The starting design is an antibody Fv set against the KH domain of human Ankyrin repeat and KH domain-containing protein 1. Every structure and binding outcome here is a computational prediction, not a measurement.

Target: RRSKKLSVPASVVSRIMGRGGCNITAIQDVTGAHIDVDKQKDKNGERMITIRGGTESTRYAVQLI

Starting design: VH: EVQLVESGGGLIQPGGSLRLSCSASEFDFSKSDFTWVRQAPGKGLEWVSIIIGSDITDYADSVKGRFSISRDDSRNTLYLQMNSLRAEDTAVYYCARVEFTSRGGKQSAALDIWGQGTMVTVSS VL: QSALTQPPSASGSPGQSVTISCTGTRSDGVRYTLVSWYQQHPGKAPKLIISEDSKRPSGVPARFSGSKSGNRASLTVSGLQTEDEADYYCSSRPVFSLAIVFGTGTKVTVL

Predicted structure:
Amino acid sequence: RRSKKLSVPASVVSRIMGRGGCNITAIQDVTGAHIDVDKQKDKNGERMITIRGGTESTRYAVQLI
Amino acid sequence: EVQLVESGGGLIQPGGSLRLSCSASEFDFSKSDFTWVRQAPGKGLEWVSIIIGSDITDYADSVKGRFSISRDDSRNTLYLQMNSLRAEDTAVYYCARVEFTSRGGKQSAALDIWGQGTMVTVSS
Amino acid sequence: QSALTQPPSASGSPGQSVTISCTGTRSDGVRYTLVSWYQQHPGKAPKLIISEDSKRPSGVPARFSGSKSGNRASLTVSGLQTEDEADYYCSSRPVFSLAIVFGTGTKVTVL
């Protein structure tokens, strides 16, 4: 449906994900969005977060991140 | 048996502060989400605050800026710090585990484990 | 703002059925997630009896059933027994919110 991409510094990825990915899991459960975090850094040392779902679900998921 | 036990309630004067604790046993606290719900004497249930994941929180407008929810996974304990207390904060305070599920593409939240409650009385 | 409205009371004789409605306000445009229902006896904590509009947790008697049509959710207690005398609350969450909203509550009396 909708796909939103965020590029974030690799150094903050663990905070965004939470212990064992608990923050990502909770955000998915609350919003119904699907969140994927790329394993590899890009050439600027950032990692891509891809959020998929309906327009409002993806917007809310970004807000909770 | 799975259990939540609240403590820290009591009698306090307006403007005072109080910290409630909610101790968990027999389930994985660190993988769970939690909420505080209160009930004034003779009244209905009122949502107070929620924590999902490690640090994603929100509050009812009536307590925002005065109350702070937190968790300590190493102690299996949920907290509610209540500052600038008012008479209208008088209530039994419950902690509860929130289970998020989905059915047919729609989301659901259910409070499947409740503590017994702790009474907070704010009176001159 | 967001409110879930229930009748203040409902009653029935043993063996009868009681149905409690839970209606979200549609005039404010707020959409709600699936509904859960809680039973509360005097002096006790609430207990989850229905989740996901109609799902019964393990240990909840089959005489409790839930349904939803439009903005109206319903809890039905069939084969009413004296221990069903309690307060009942519906609950839901506005979509795209962390808030949990409770209904106004219904006291069920067994005659």

H: and L: mark the binder's heavy and light chains, and unprefixed residues belong to the target. Numbering runs sequentially along each chain.

The antibody sits mainly on helices. In CDR-H2, H:Ser54 and H:Asp55 hydrogen-bond to Asn23, H:Ile56 lies against Asn23 and Ile27, and H:Ile52 covers Ala26 and Val30. CDR-H3 lays H:Phe100 over Asp29 and Val30. In CDR-L3, L:Phe96 meets Glu56, Ser57 and Tyr60, L:Arg93 hydrogen-bonds to the Val30 backbone, and L:Leu98 rests on Val30 while its backbone bonds to Tyr60. L:Arg31 of CDR-L1 forms a salt bridge with Glu56. Each variant is built on the best design so far, the incumbent, and compared with it.

Problem. Does H:p.Phe100His/H:p.Thr101Arg strengthen the binder's hold on the target?

Solution. Yes, predicted binding strengthens, and this becomes the incumbent. The smaller, more polar histidine keeps phenylalanine's contacts with Asp29 and Val30. Arginine grazes Asp29, where threonine had no lasting contact. Both may suit that acidic neighbour, though neither is tested alone. The gain comes despite H:Ile52 and L:Arg93 losing their interactions with Val30.

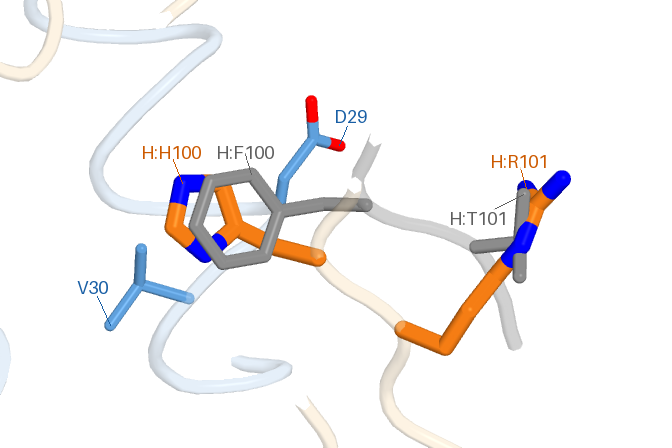
H:p.Phe100His/H:p.Thr101Arg beside Asp29 and Val30, with old side chains gray, new ones orange and target residues blue. Dashes in these pictures mark polar contacts in a single prediction; the discussion ignores those that don't recur across predictions.

Problem. Is binding lost with H:p.Gly53Ser/L:p.Leu98Ile?

Solution. Yes, predicted binding declines sharply, and no reliable pose emerges. H:Gly53 lies close to Cys22, Asn23 and Ala26, perhaps leaving little room for serine. Isoleucine branches nearer the backbone than leucine and may fit poorly against Val30 and Leu64. Either could be responsible.

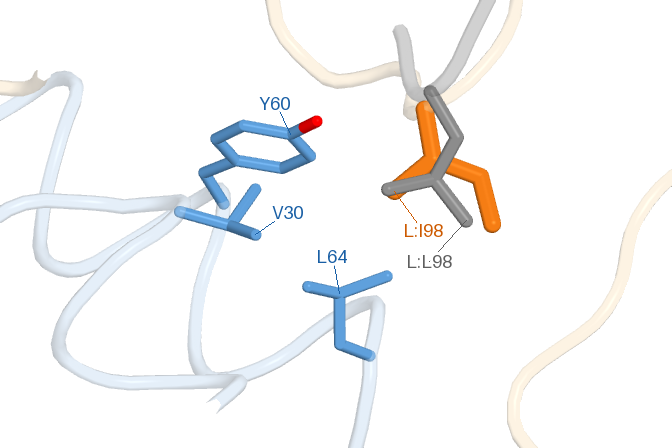
L:p.Leu98Ile with Val30, Tyr60 and Leu64.

Problem. Claim: L:p.Leu98Lys binds better than the incumbent. Agree or disagree?

Solution. Disagree; it is predicted to bind far worse and cannot be placed with confidence. Leucine sits against the nonpolar Val30 and Leu64, so this lone replacement suggests that the patch accepts a charge poorly.

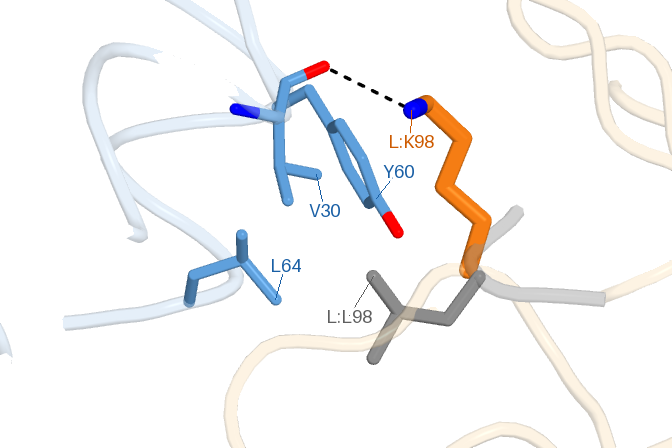
L:p.Leu98Lys with Val30, Tyr60 and Leu64.

Problem. Does H:p.Ile52Pro/L:p.Phe96Trp tighten the hold?

Solution. No, computed binding gets much weaker, leaving the pose uncertain. Proline may distort CDR-H2 where isoleucine meets Ala26, or tryptophan may be too bulky for phenylalanine's place against Glu56 and Tyr60.

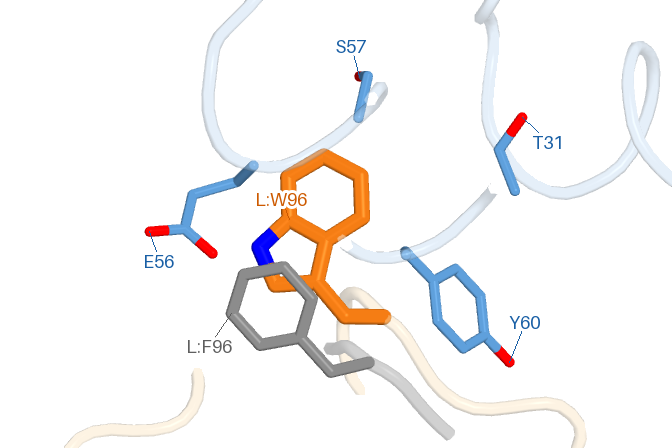
L:p.Phe96Trp near Thr31, Glu56, Ser57 and Tyr60.

Problem. Is binding lost with H:p.Asp33Asn?

Solution. No, a gain is predicted, and the replacement is kept. This CDR-H1 residue only brushes Ala26 before and after, but L:Arg93 recovers its hydrogen bond to the Val30 backbone. Removing a negative charge with little change of shape may ease the approach to a helix bearing Asp29.

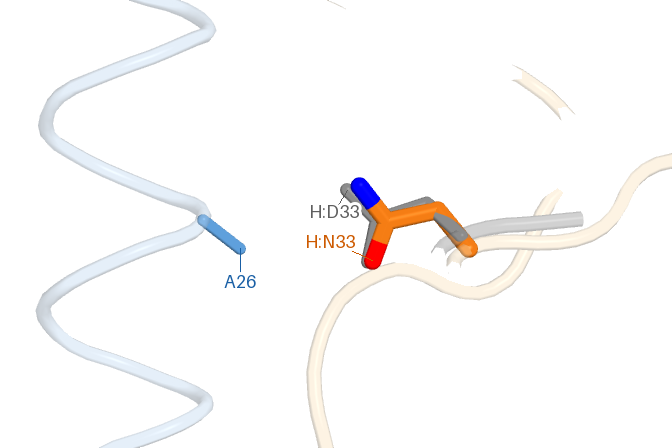
H:p.Asp33Asn beside Ala26.

Problem. Claim: H:p.Ile52Phe/H:p.Ile56Gln/L:p.Ser97Ile improves on the incumbent. Agree or disagree?

Solution. Disagree; modelled binding is far worse, with no dependable pose. Phenylalanine may crowd Ala26, and glutamine puts a polar group where isoleucine covers Asn23 and Ile27. L:Ile97 adds bulk where serine skims Tyr60. Their effects cannot be separated.

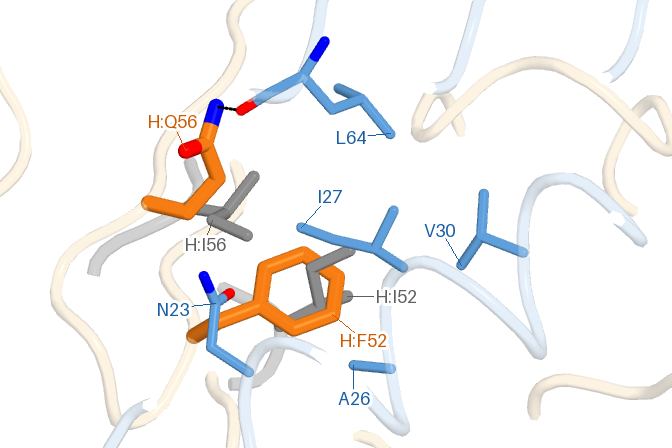
H:p.Ile52Phe/H:p.Ile56Gln among Asn23, Ala26, Ile27, Val30 and Leu64.

Problem. Does H:p.Ser54Gly/L:p.Ser97Asn/L:p.Leu98Asn strengthen binding?

Solution. No, predicted binding gets weaker. Glycine keeps the backbone hydrogen bond to Asn23 but lacks serine's side-chain bond. L:Asn98 trades packing against Val30 and Leu64 for an added bond to Tyr60, while L:Asn97 stays marginal and L:Phe96 leaves Tyr60. These losses apparently outweigh new contacts of H:Ile52 with Val30 and H:Gln107 with Gly32.

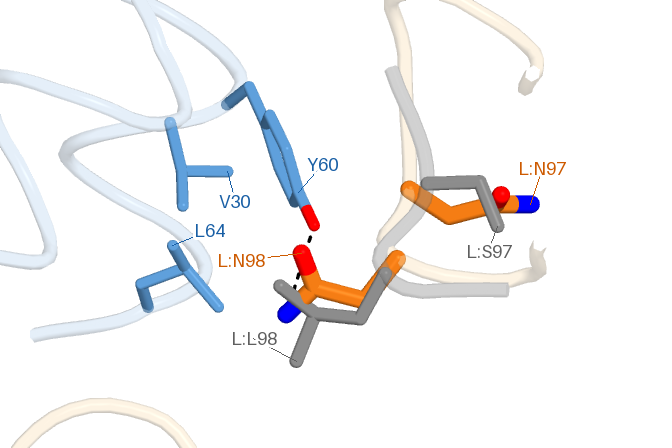
L:p.Ser97Asn/L:p.Leu98Asn with Val30, Tyr60 and Leu64.

Problem. Is binding lost with H:p.Ser30Val/H:p.Gly53Leu/H:p.Ser54Asn?

Solution. Yes, computed binding falls steeply. Leucine settles against Asn23 and Ala26, but H:Asn54 and H:Asp55 lose the hydrogen bonds to Asn23. H:Ile52 comes off Ala26, H:Ile56 comes off Asn23, and H:Val30 lacks serine's faint contact with Cys22. The leucine may be wedging the loop away.

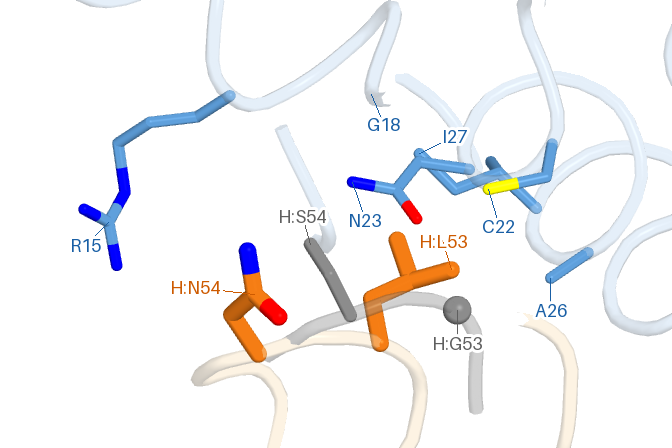
H:p.Gly53Leu/H:p.Ser54Asn near Cys22, Asn23, Ala26 and Ile27.

Problem. Claim: H:p.Arg103Thr binds better than the incumbent. Agree or disagree?

Solution. Disagree; the prediction is about equal, so the incumbent stays. Neither side chain steadily reaches the target from this CDR-H3 position, which probably explains the indifference.

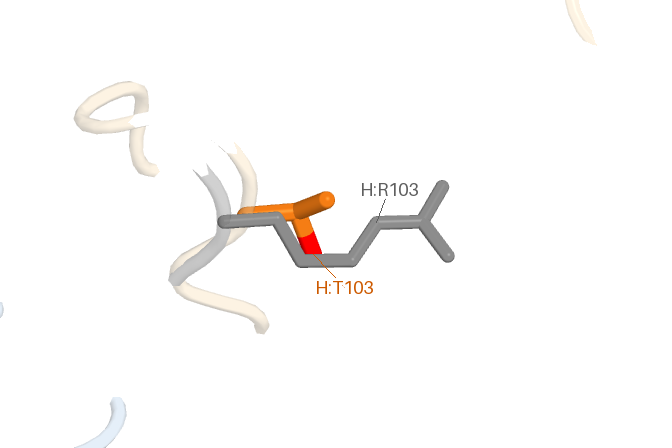
H:p.Arg103Thr, with no target residue close enough to draw.

Problem. Does H:p.Gly53Asn/H:p.Ser102Leu strengthen the hold?

Solution. No, predicted binding is much weaker, and the pose is unresolved. Another side chain in place of H:Gly53 may crowd the helix, while leucine puts nonpolar bulk where serine meets the charged Asp29.

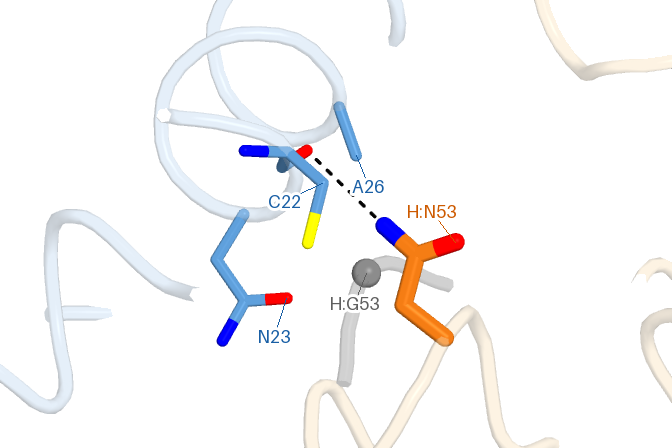
H:p.Gly53Asn beside Cys22, Asn23 and Ala26.

Problem. Is binding lost with H:p.Gly53Asp/H:p.Ile56Val/L:p.Arg93Met?

Solution. Yes, modelled binding drops heavily, without a trustworthy pose. Aspartate brings bulk and charge close to the helix, valine offers Asn23 and Ile27 less surface, and methionine cannot reproduce arginine's hydrogen bond to the Val30 backbone. Any of these may contribute.

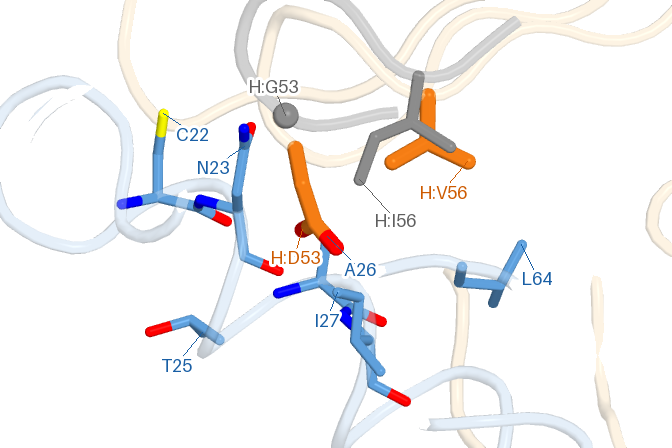
H:p.Gly53Asp/H:p.Ile56Val laid onto the incumbent's pose, near Cys22, Asn23, Ala26 and Ile27.

Problem. Claim: H:p.Ile56Pro/L:p.Phe96Leu makes a better binder. Agree or disagree?

Solution. Disagree; it is predicted to bind far worse. Proline only grazes Asn23, Ile27 and Leu64, and H:Asp55 loses its bond to Asn23, although H:Ile52 regains Val30. L:Leu96 gives up Ser57 but keeps Glu56 and Tyr60, making proline the likelier cause.

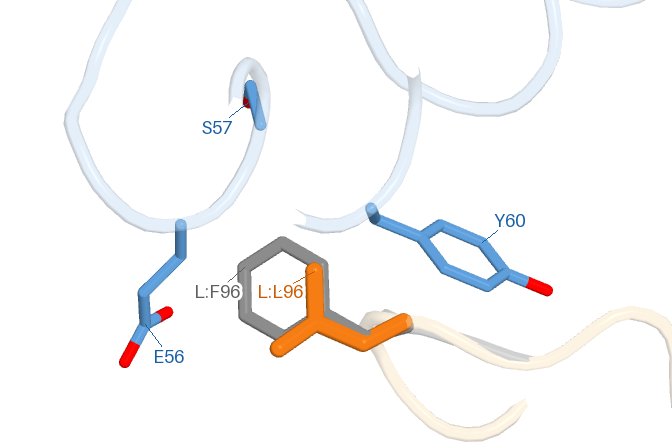
L:p.Phe96Leu with Glu56, Ser57 and Tyr60.

Problem. Does H:p.Ile52Pro/H:p.Ser54Leu/H:p.Ser102Tyr strengthen binding?

Solution. No, computed binding weakens greatly. Proline scarcely reaches Ala26. Leucine meets Arg19 and Cys22 but forfeits the side-chain bond to Asn23, and tyrosine lies on Thr31 and Gly32 instead of Asp29. The new contacts, including a backbone bond from H:Asp55 to Asn23, seem poor substitutes for the old.

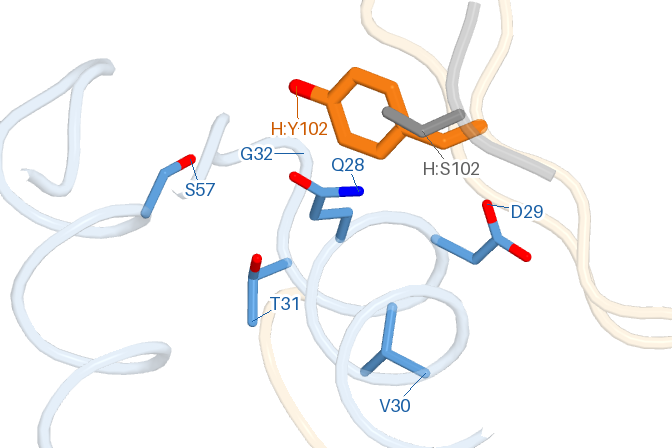
H:p.Ser102Tyr near Asp29, Val30, Thr31 and Gly32.

Problem. Is binding lost with H:p.Glu99Ile/H:p.Ala110Arg?

Solution. No, predicted binding improves, and both replacements carry forward. Neither position steadily contacts the target, before or after. However, H:Ser102 and H:Gln107 gain hydrogen bonds to the backbones of Asp29 and Thr31, respectively, while L:Leu98 loses Leu64. The benefit is probably indirect, through the shape or more positive charge of CDR-H3.

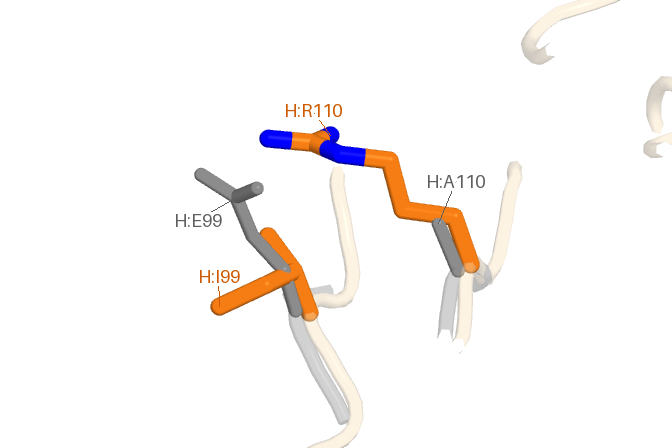
H:p.Glu99Ile/H:p.Ala110Arg, with no target residue near enough to show.

Problem. Claim: H:p.Leu111Phe binds better than the incumbent. Agree or disagree?

Solution. Disagree; expected binding is about equal, and leucine stays. Neither residue makes lasting contact with the target, so the aromatic ring appears to add nothing.

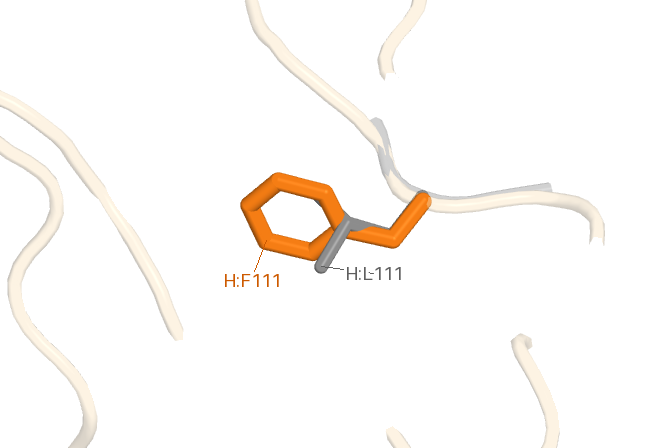
H:p.Leu111Phe, with no target residue within drawing range.

Problem. Does H:p.Ile52Leu/H:p.Ser54Thr/L:p.Phe96Val strengthen the hold?

Solution. Yes, predicted binding strengthens, giving a new incumbent. Leucine still covers Ala26, threonine preserves the backbone and hydroxyl bonds to Asn23, and valine keeps Glu56 and Tyr60 while releasing Ser57. L:Ser97 gains a backbone bond to Tyr60 and L:Leu98 regains Leu64, perhaps because the smaller valine lets CDR-L3 settle closer. H:Ser102 and H:Gln107 lose their recent hydrogen bonds, though the latter now rests on Thr31. No single replacement can take the credit.

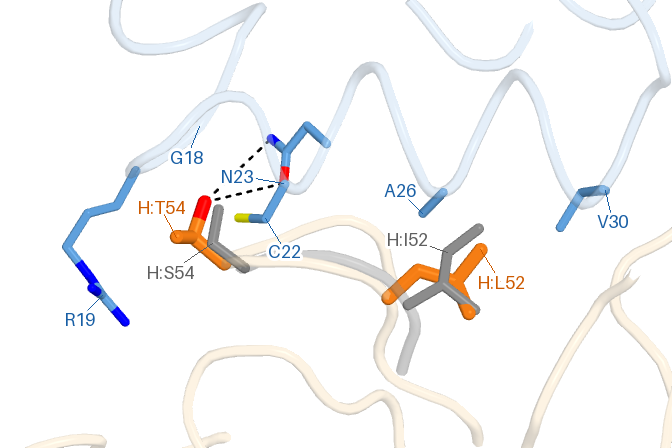
H:p.Ile52Leu/H:p.Ser54Thr near Arg19, Cys22, Asn23, Ala26 and Val30.

Problem. Is binding lost with L:p.Val95Ser/L:p.Leu98Val?

Solution. Yes, modelled binding declines. L:Val98 keeps the backbone bond to Tyr60 but seems too short for Val30 and Leu64, and L:Ser95 loses faint contacts with Glu56 and Tyr60. L:Arg93 gains packing against Val30, but the L:Arg31 salt bridge, the L:Ser97 bond and the contact of H:Leu52 with Ala26 all disappear.

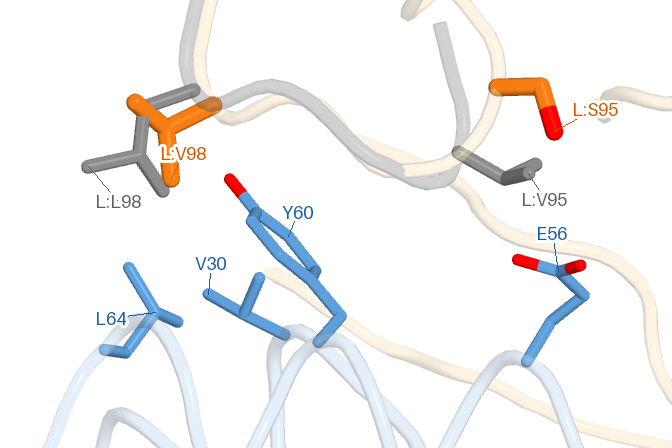
L:p.Val95Ser/L:p.Leu98Val with Val30, Glu56, Tyr60 and Leu64.

The best design overall is H:p.Asp33Asn/H:p.Ile52Leu/H:p.Ser54Thr/H:p.Glu99Ile/H:p.Phe100His/H:p.Thr101Arg/H:p.Ala110Arg/L:p.Phe96Val. It is predicted to bind far better than the start. Its confidently modelled interface also engages Arg19, through a hydrogen bond from H:Ser30 and a salt bridge from framework residue H:Asp73.

Final design: VH: EVQLVESGGGLIQPGGSLRLSCSASEFDFSKSNFTWVRQAPGKGLEWVSIILGTDITDYADSVKGRFSISRDDSRNTLYLQMNSLRAEDTAVYYCARVIHRSRGGKQSARLDIWGQGTMVTVSS VL: QSALTQPPSASGSPGQSVTISCTGTRSDGVRYTLVSWYQQHPGKAPKLIISEDSKRPSGVPARFSGSKSGNRASLTVSGLQTEDEADYYCSSRPVVSLAIVFGTGTKVTVL

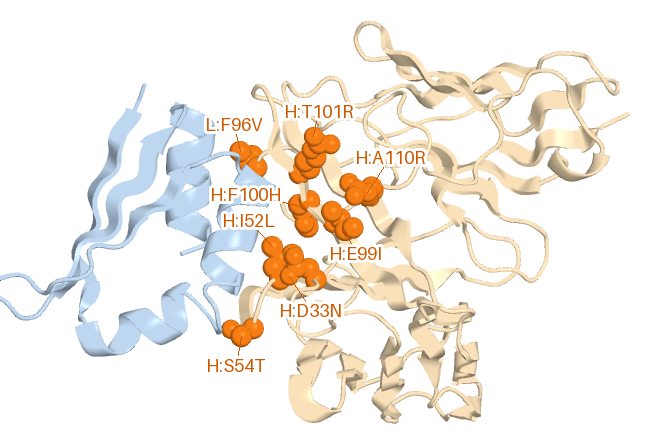
The whole final complex, with the target pale blue, the binder pale orange and side chains that differ from the start as orange spheres.

Against this target, the predictions favor hydrogen bonds around Asn23, flanked by aliphatic packing. That means a small hydroxyl side chain such as H:Thr54 beside H:Asp55, with H:Leu52 on Ala26 and H:Ile56 on Ile27. In the light chain they favor L:Leu98 spanning Val30 and Leu64, a modest nonpolar residue such as L:Val96, backbone bonds to Tyr60, and arginines facing Glu56 and the Val30 backbone. Near Asp29 they favor polar residues such as H:His100 and H:Ser102, with less negative charge in the surrounding heavy-chain loops.

The changes to avoid are any of the tested side chains in place of H:Gly53, proline in CDR-H2, and charged, polar or beta-branched substitutes for L:Leu98. Of these, only L:p.Leu98Lys is tested alone, so the other warnings are inferences from combined replacements.